Scientist: The target is a DUF6593 domain-containing protein from an unclassified Peniophora, possibly just one domain of it. The site combines acidic loops, exposed aromatic rings and short stretches of strand.

The target sequence is: MRLEVSQPREGTTLIVDEFRTASYTITPVKNAENMSVIMKTGQSGEEVIAKFDFRTLRADRFWLHGKELDISKYLEKKAFSSTRTFMTAHGRTYSWAPAGVSSLVLRNNGGWEIGRSHNASRGIMGKEKHGAYIEIDDYDDLFQDLDELVITFAYIKERERRDRGA

The starting binder, a nanobody, is: QVQLVESGGGSVQAGGSLRLSCAASGSISSFTATGWYRQAPGKQRELVAAIYSSGSTRYADFVKGRFTISRDNAKNTVYLQMNSLKPEDTAVYYCKAIQRSSNKGSLSDYYWGQGTQVTVSS

Predicted starting complex, target first:
Amino acid sequence: MRLEVSQPREGTTLIVDEFRTASYTITPVKNAENMSVIMKTGQSGEEVIAKFDFRTLRADRFWLHGKELDISKYLEKKAFSSTRTFMTAHGRTYSWAPAGVSSLVLRNNGGWEIGRSHNASRGIMGKEKHGAYIEIDDYDDLFQDLDELVITFAYIKERERRDRGA
Amino acid sequence: QVQLVESGGGSVQAGGSLRLSCAASGSISSFTATGWYRQAPGKQRELVAAIYSSGSTRYADFVKGRFTISRDNAKNTVYLQMNSLKPEDTAVYYCKAIQRSSNKGSLSDYYWGQGTQVTVSS
């Protein structure tokens, strides 16, 4: 399954699966420049599924379905490692790790690659221009966890973006 | 190398039934998932039904209760039984199989069939 990643407006990220069964918007909060909200749009309407408060010199704040969690425990990063590990509400463990320039690889608990992000390409000789996307293996357990895969991806990418700009 | 061949498509009146078959060149027990997708003219390809190696099934909301996915490992075939067909079900139906890579550092392999036309007249 491919998730298309786009920026329809400055500061807003749109993630849509290729079958258009759900979409996710990551939008900065009006008049709160360090806060972002993730909204899921599905068949039953719109829902806020996560909120981030990106802070300088302090731990970020994170809400999952309106409940504040410790992001350092939810999306754990070991010392001297760029790998971040999380467990979903369904009890499955995943990790995001860097792969090349600004790409992320998603692995399951068994160490299998089950997803990979791809940056947008401007197009060069022999390759077409394309937007950014995430490839994810299409099986039952990943569909149950898709929201948290998107939430964790969005956090890591935005944290990386802010760290470069700082 | 896996090859998938769809069959069982055709024309039927509204309210009728069709059974689609997806025959695989390899053992279907080695697939993590096999599914049916459809594409109507001018629309995006969409999931219809999937069956997983666990035996679990998934259906799109629009087909729940009318269609049934099943598999026969002895025949290396996955079926889609489509009942109570509607004109809106008119599309090319594709079989897709997912096979886990032998390399932990690679995504699964995906295989598509050529498609079979289903036409439902009012």

Colleague: Every structure and binding change here is a computational prediction rather than an observation. Numbering runs sequentially along each chain, with no antibody scheme. Each variant is made from, and compared with, the best design so far, which we call the template.

Scientist: Take T to K at position 32 in the binder's CDR1, where threonine has no steady target contact. This would impair recognition. True?

Colleague: True, predicted recognition is impaired. The variant has no reliable pose, so contacts cannot explain why.

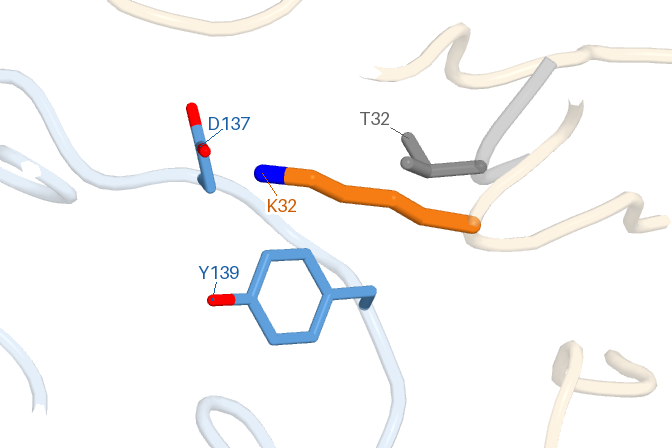
T to K at position 32 is shown with the old side chain gray, the new one orange, and target D137 and Y139 blue. Here and below, any dashes link polar atoms that lie close in one sampled model; some don't hold up in repeat predictions, and the text doesn't count them.

Scientist: Now combine R to Y at position 58 in CDR2 with I to S at 98 and L to F at 107 in CDR3. On the target, the arginine salt-bridges D140 and touches F143, the isoleucine meets D138, and the leucine covers E113, I114, G115 and E135. Is binding enhanced?

Colleague: Yes, in the prediction, and this becomes the template. Y58 keeps target F143, S98 hydrogen-bonds to D138, and F107 adds I136 and D137. Broader strand coverage and a polar partner for aspartate may both help, but no substitution is isolated.

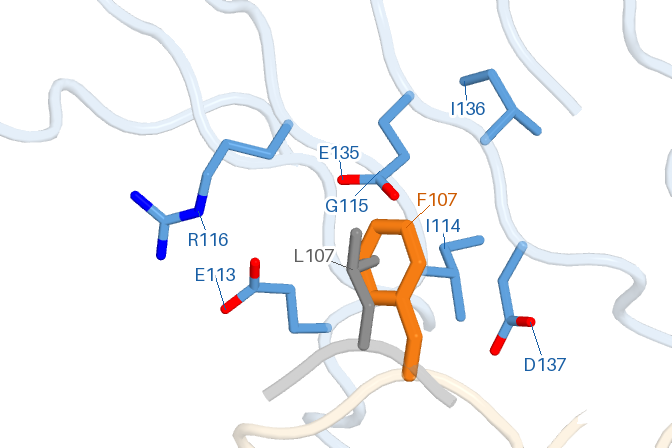
L to F at position 107 is shown with target E113 to R116 and E135 to D137.

Scientist: What would you expect from T to I at position 32, Y to R at 58 and R to G at 100? T32 grazes target D138 and D140, and Y58 rests on F143. R100, in CDR3, lies against target W112 and Y139, hydrogen-bonding to the latter.

Colleague: Expect much weaker binding, with no dependable pose. Lost packing against the target's rings is a plausible cause, though the three effects cannot be separated.

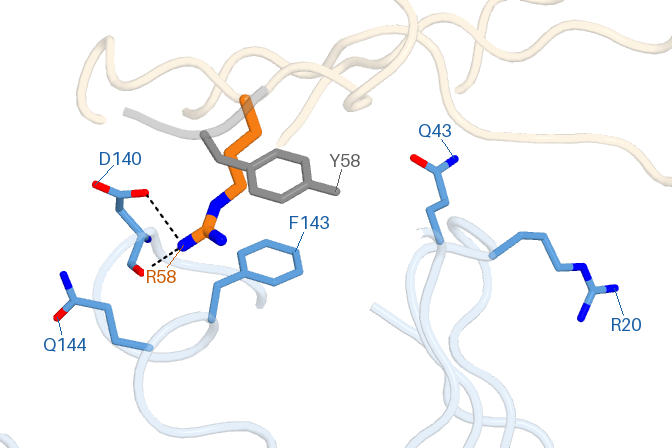
Y to R at position 58 is shown with target D140, F143 and Q144.

Scientist: How does Y to S at position 52 fare against the template? This CDR2 tyrosine only brushes target D140, D141 and F143.

Colleague: It fares far better in the model and is carried forward. S52 sits against target D140 and hydrogen-bonds to D141. Binder A50 gains contact with target F143, and the binder's own W112 with F19, although R100 loses its hydrogen bond to Y139. A small hydroxyl side chain probably lets the acidic loop settle closer.

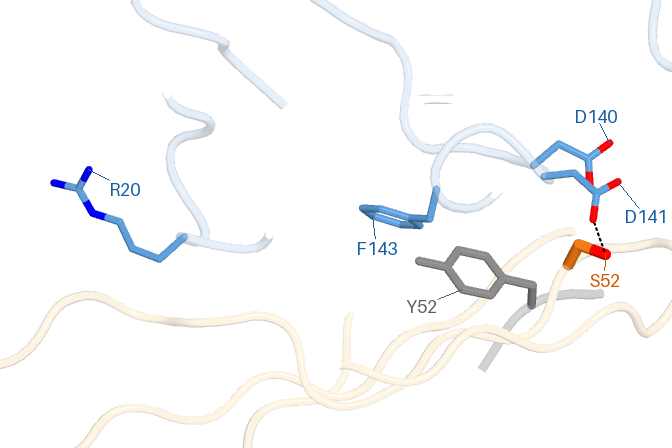
Y to S at position 52 is shown with target D140, D141 and F143.

Scientist: Consider T to K at position 32, A to Y at 33 and G to R at 105. In CDR1, T32 skims target Y139 and A33 packs against it, while G105 in CDR3 hardly reaches E113. True or false: recognition would suffer?

Colleague: True, predicted recognition falls sharply. K32 salt-bridges target D137 and touches D138, Y33 meets D138 and F143, and R105 finds no steady partner. Hydrogen bonds appear elsewhere, but binder R100 loses target W112, and binder K104 loses G110 and G111. Disturbing CDR3 may outweigh the gains.

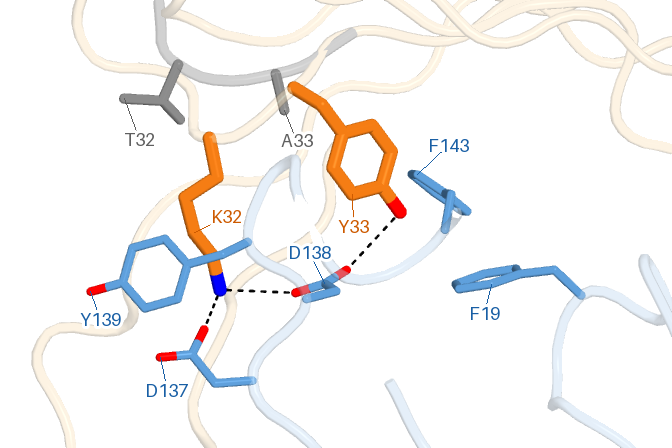
A to Y at position 33 and T to K at 32 are shown with target D137, D138 and F143, the old binder overlaid on the new pose.

Scientist: Is binding enhanced by T to K at position 32 alone on this template, where threonine just grazes target Y139?

Colleague: No, predicted binding is greatly diminished, and no trustworthy pose emerges. Nearby acids apparently do not suffice to accommodate a long, positive side chain.

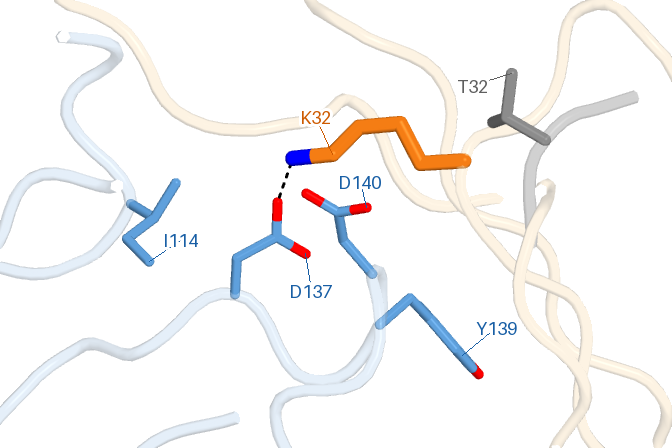
T to K at position 32 is shown with target D137, Y139 and D140.

Scientist: What would you expect from pairing T to K at position 32 with A to Y at 33? Both old residues meet target Y139, the threonine only faintly.

Colleague: Expect far weaker binding, again without a reliable pose. The tyrosine does not rescue the lysine variant.

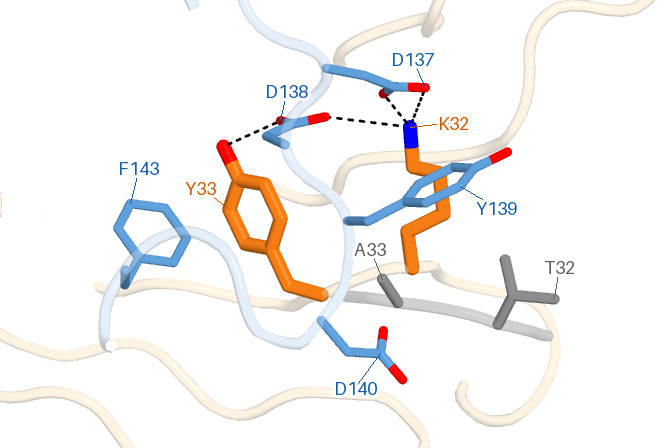
T to K at position 32 and A to Y at 33 are shown with target D137 to D140 and F143.

Scientist: How does T to K at position 32 fare with G to R at 105? The old residues lightly touch target Y139 and E113, respectively.

Colleague: It is predicted to fare worse. K32 still only brushes Y139, while R105 comes near the target's R107, where like charges may repel.

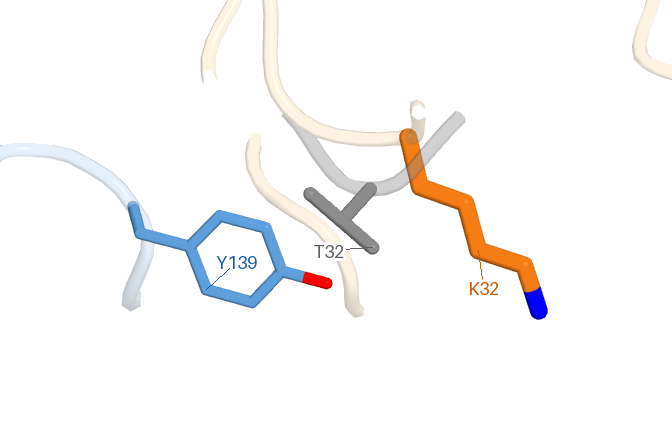
T to K at position 32 is shown with target Y139.

Scientist: Take S to R at position 108 in CDR3. Serine hydrogen-bonds to target D137 through both backbone and side chain, and touches Y139. Recognition would improve. True?

Colleague: Not true; modelled recognition is severely impaired, and the pose is uncertain. Arginine offers a complementary charge, but is probably too long to preserve those close hydrogen bonds.

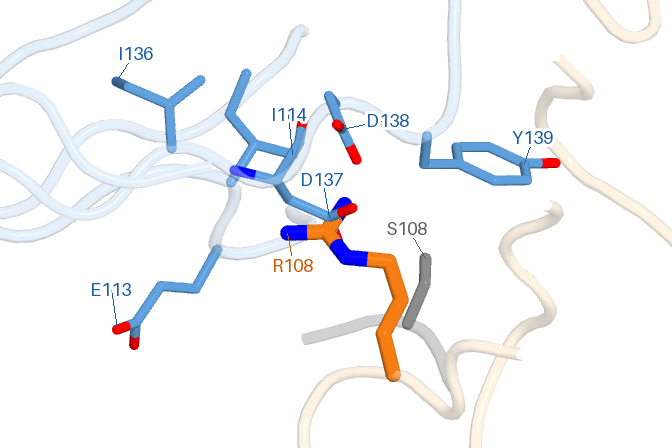
S to R at position 108 is overlaid on the earlier pose, with target D137, D138 and Y139.

Scientist: Is binding enhanced by Y to G at position 58, where the ring lies against target F143 and Q144?

Colleague: No, computed binding is much diminished, with no convincing pose. Glycine removes the packing surface and may also loosen the binder's backbone.

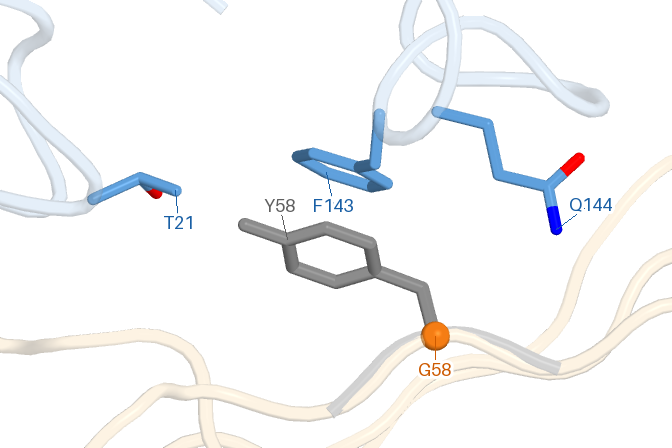
Y to G at position 58 is overlaid on the earlier pose, with target T21, F143 and Q144.

Scientist: What would you expect from G to F at position 105, which scarcely contacts target E113?

Colleague: Expect much weaker binding. F105 leans on target R107, but binder K104 loses its backbone hydrogen bond with E113. The new contact may pull the loop out of register.

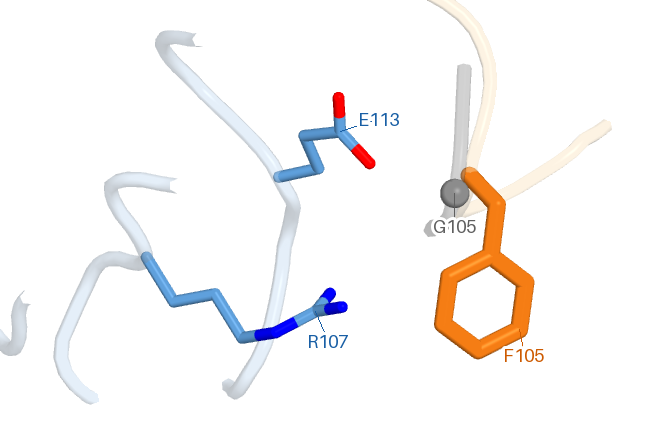
G to F at position 105 is shown with target R107 and E113.

Scientist: How does A to Y at position 33 fare with G to R at 105? Alanine rests on target Y139, and glycine grazes E113.

Colleague: It fares better in the prediction and becomes the template. Y33 packs against target D138 and F143, while R105 only skims E113. Binder T32 gains target D140, and S52 and S56 gain F143, though binder L47, K104 and F107 each lose some packing. The contacts point toward the tyrosine without proving it. This pair did far worse with K32 included, which implicates that lysine.

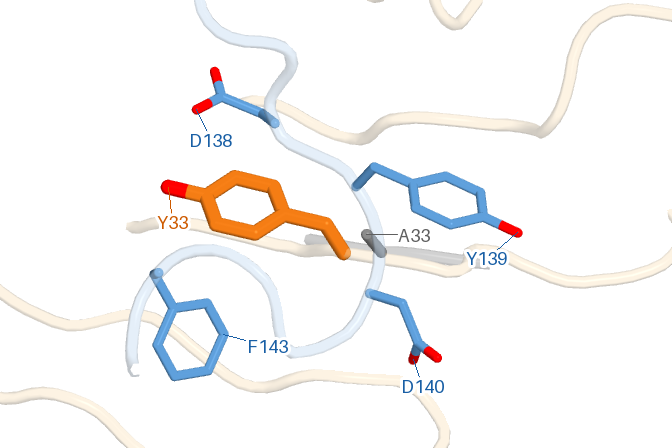
A to Y at position 33 is shown with target D138, Y139, D140 and F143.

Scientist: Consider S to N at position 54 in CDR2 and N to I at 103 in CDR3. Serine hydrogen-bonds to target D141, and asparagine brushes target W112. Recognition would be impaired. True?

Colleague: True, and heavily so in the model. Both new residues keep those contacts, but binder T32 loses packing with target D140, and S52 with D141 and F143. The fit around the acidic loop seems to slacken, and either substitution could be responsible.

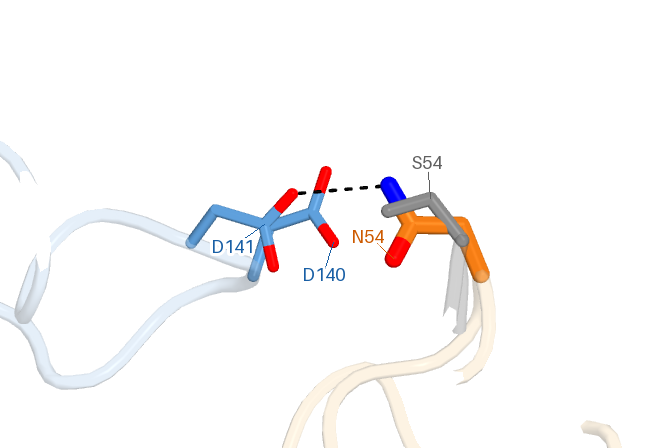
S to N at position 54 is shown with target D140 and D141.

Scientist: Is binding enhanced by Y to I at position 33, where tyrosine contacts target D138 and F143?

Colleague: No, predicted binding is diminished. I33 keeps both and adds Y139 and D140, but binder T32 loses its packing against those two and its backbone hydrogen bond with D140. The branched side chain may displace its neighbour.

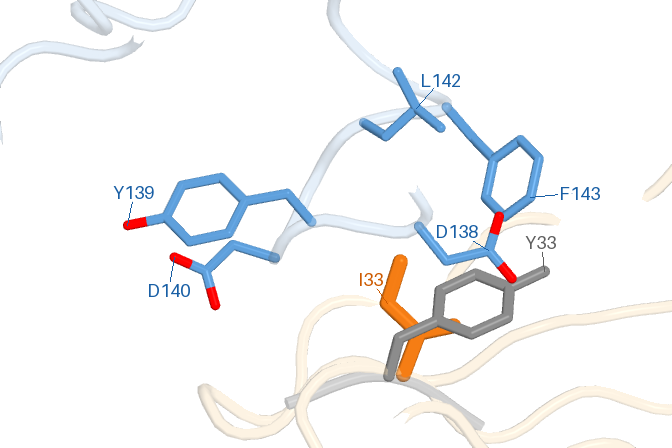
Y to I at position 33 is shown with target D138, Y139, D140 and F143.

Scientist: What would you expect from S to N at position 53, a CDR2 serine that hydrogen-bonds to target D140?

Colleague: Expect roughly unchanged binding, so the template keeps serine. N53 hardly touches D140, while binder D61 gains contact with target Q43. The serine's bond may be dispensable, or its loss offset.

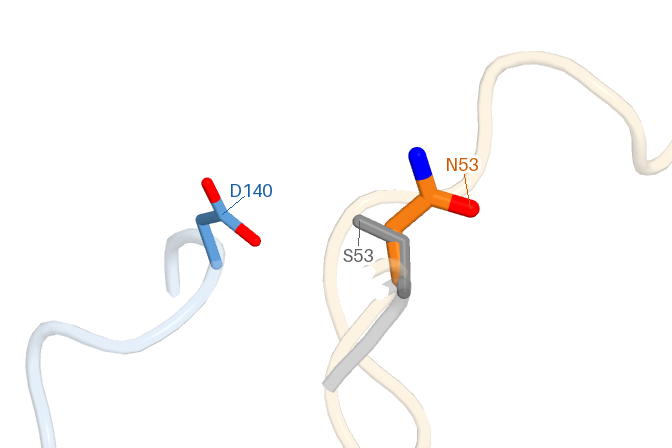
S to N at position 53 is shown with target D140.

Scientist: How does a variant fare with T to H at position 32, S to K at 108 and Y to K at 110? T32 touches target Y139 and D140, pairing backbones with the latter. S108 and Y110 in CDR3 hydrogen-bond to target D137, and Y110 also to the D138 backbone.

Colleague: It is predicted to fare far worse, with no settled pose. Added positive charge probably cannot replace those precisely placed bonds, although the histidine may contribute too.

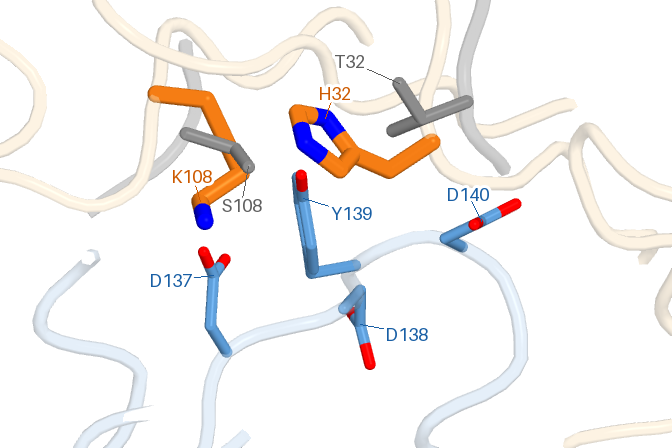
T to H at position 32 and S to K at 108 are overlaid on the earlier pose, with target D137 to D140.

Scientist: Take S to T at position 52, N to I at 103 and F to P at 107. On the target, serine contacts D140, D141 and F143, asparagine grazes W112, and phenylalanine spans E113 to G115, E135 and D137. Recognition would improve. True?

Colleague: Not true; predicted recognition drops steeply, leaving no reliable pose. Proline removes a broad ring and constrains the backbone, making it a suspect, but the other substitutions may matter as well.

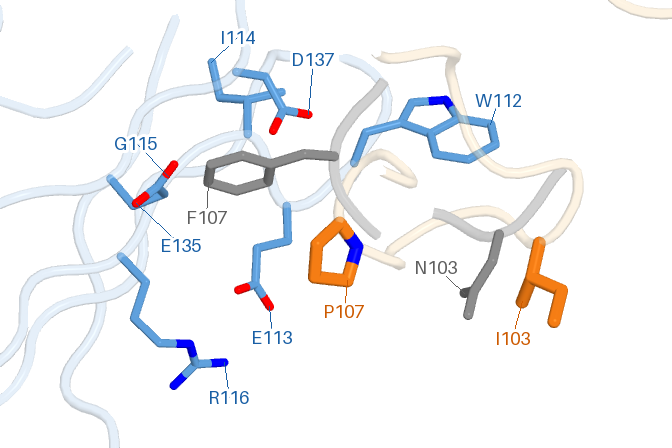
F to P at position 107 and N to I at 103 are shown with target W112 to R116, E135 and D137.

Scientist: What would you expect from R to L at position 100, S to N at 101 and S to A at 108? R100 lies against target W112 and Y139, S101 brushes that tryptophan, and S108 hydrogen-bonds to target D137.

Colleague: Expect far weaker binding, with the pose unresolved. Losing the serine hydroxyl and arginine's reach across the rings could each hurt.

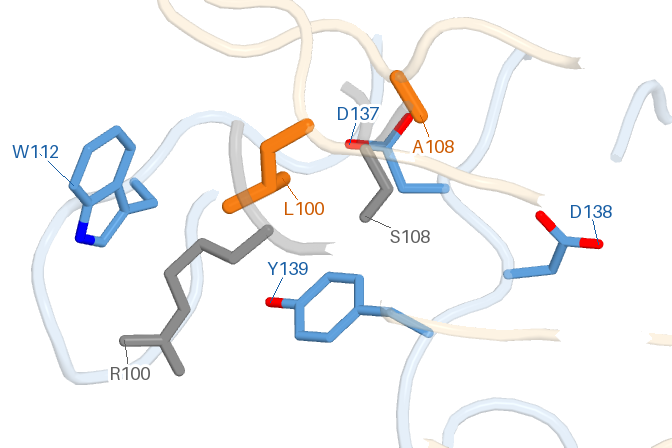
R to L at position 100 and S to A at 108 are overlaid on the earlier pose, with target W112 and D137 to Y139.

Scientist: Which design is best overall?

Colleague: The one carrying A to Y at position 33, Y to S at 52, R to Y at 58, I to S at 98, G to R at 105 and L to F at 107. It is predicted to bind far better than the start, with a confidently modelled interface.

Its sequence is: QVQLVESGGGSVQAGGSLRLSCAASGSISSFTYTGWYRQAPGKQRELVAAISSSGSTYYADFVKGRFTISRDNAKNTVYLQMNSLKPEDTAVYYCKASQRSSNKRSFSDYYWGQGTQVTVSS

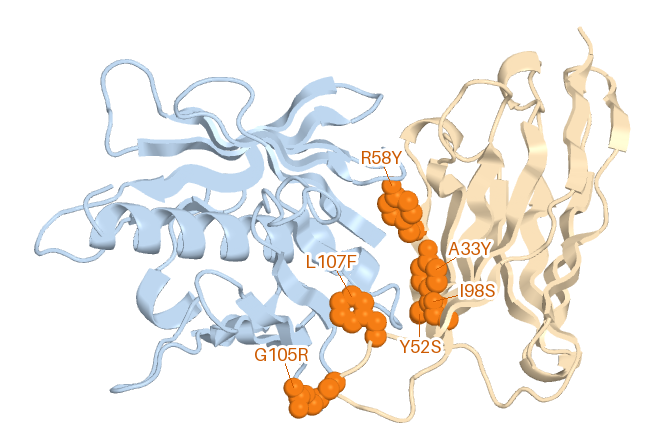
The final complex is shown with the target pale blue, the binder pale orange, and side chains that differ from the start as orange spheres.

Scientist: So what does this target want from a binder?

Colleague: The predictions favor hydroxyl groups along the target's acidic loop, D137 to D141: binder serines at 52, 54, 56, 98 and 108, plus Y110, with K96 supplying a salt bridge. Position 53 also tolerates asparagine. They favor aromatic binder residues at 33 and 58 around target F143, and at 107 across the strands. Binder R100 and K104 lie against target W112, while framework Y37, R45 and W112 cover target F19.

They also favor preserving the backbone bonds from binder T32 to target D140 and from binder K104 to target E113. They disfavor lysine at 32, tyrosine at 52, glycine at 58, phenylalanine at 105 and arginine at 108. Acidic as this site is, close fit appears to matter more than extra positive charge.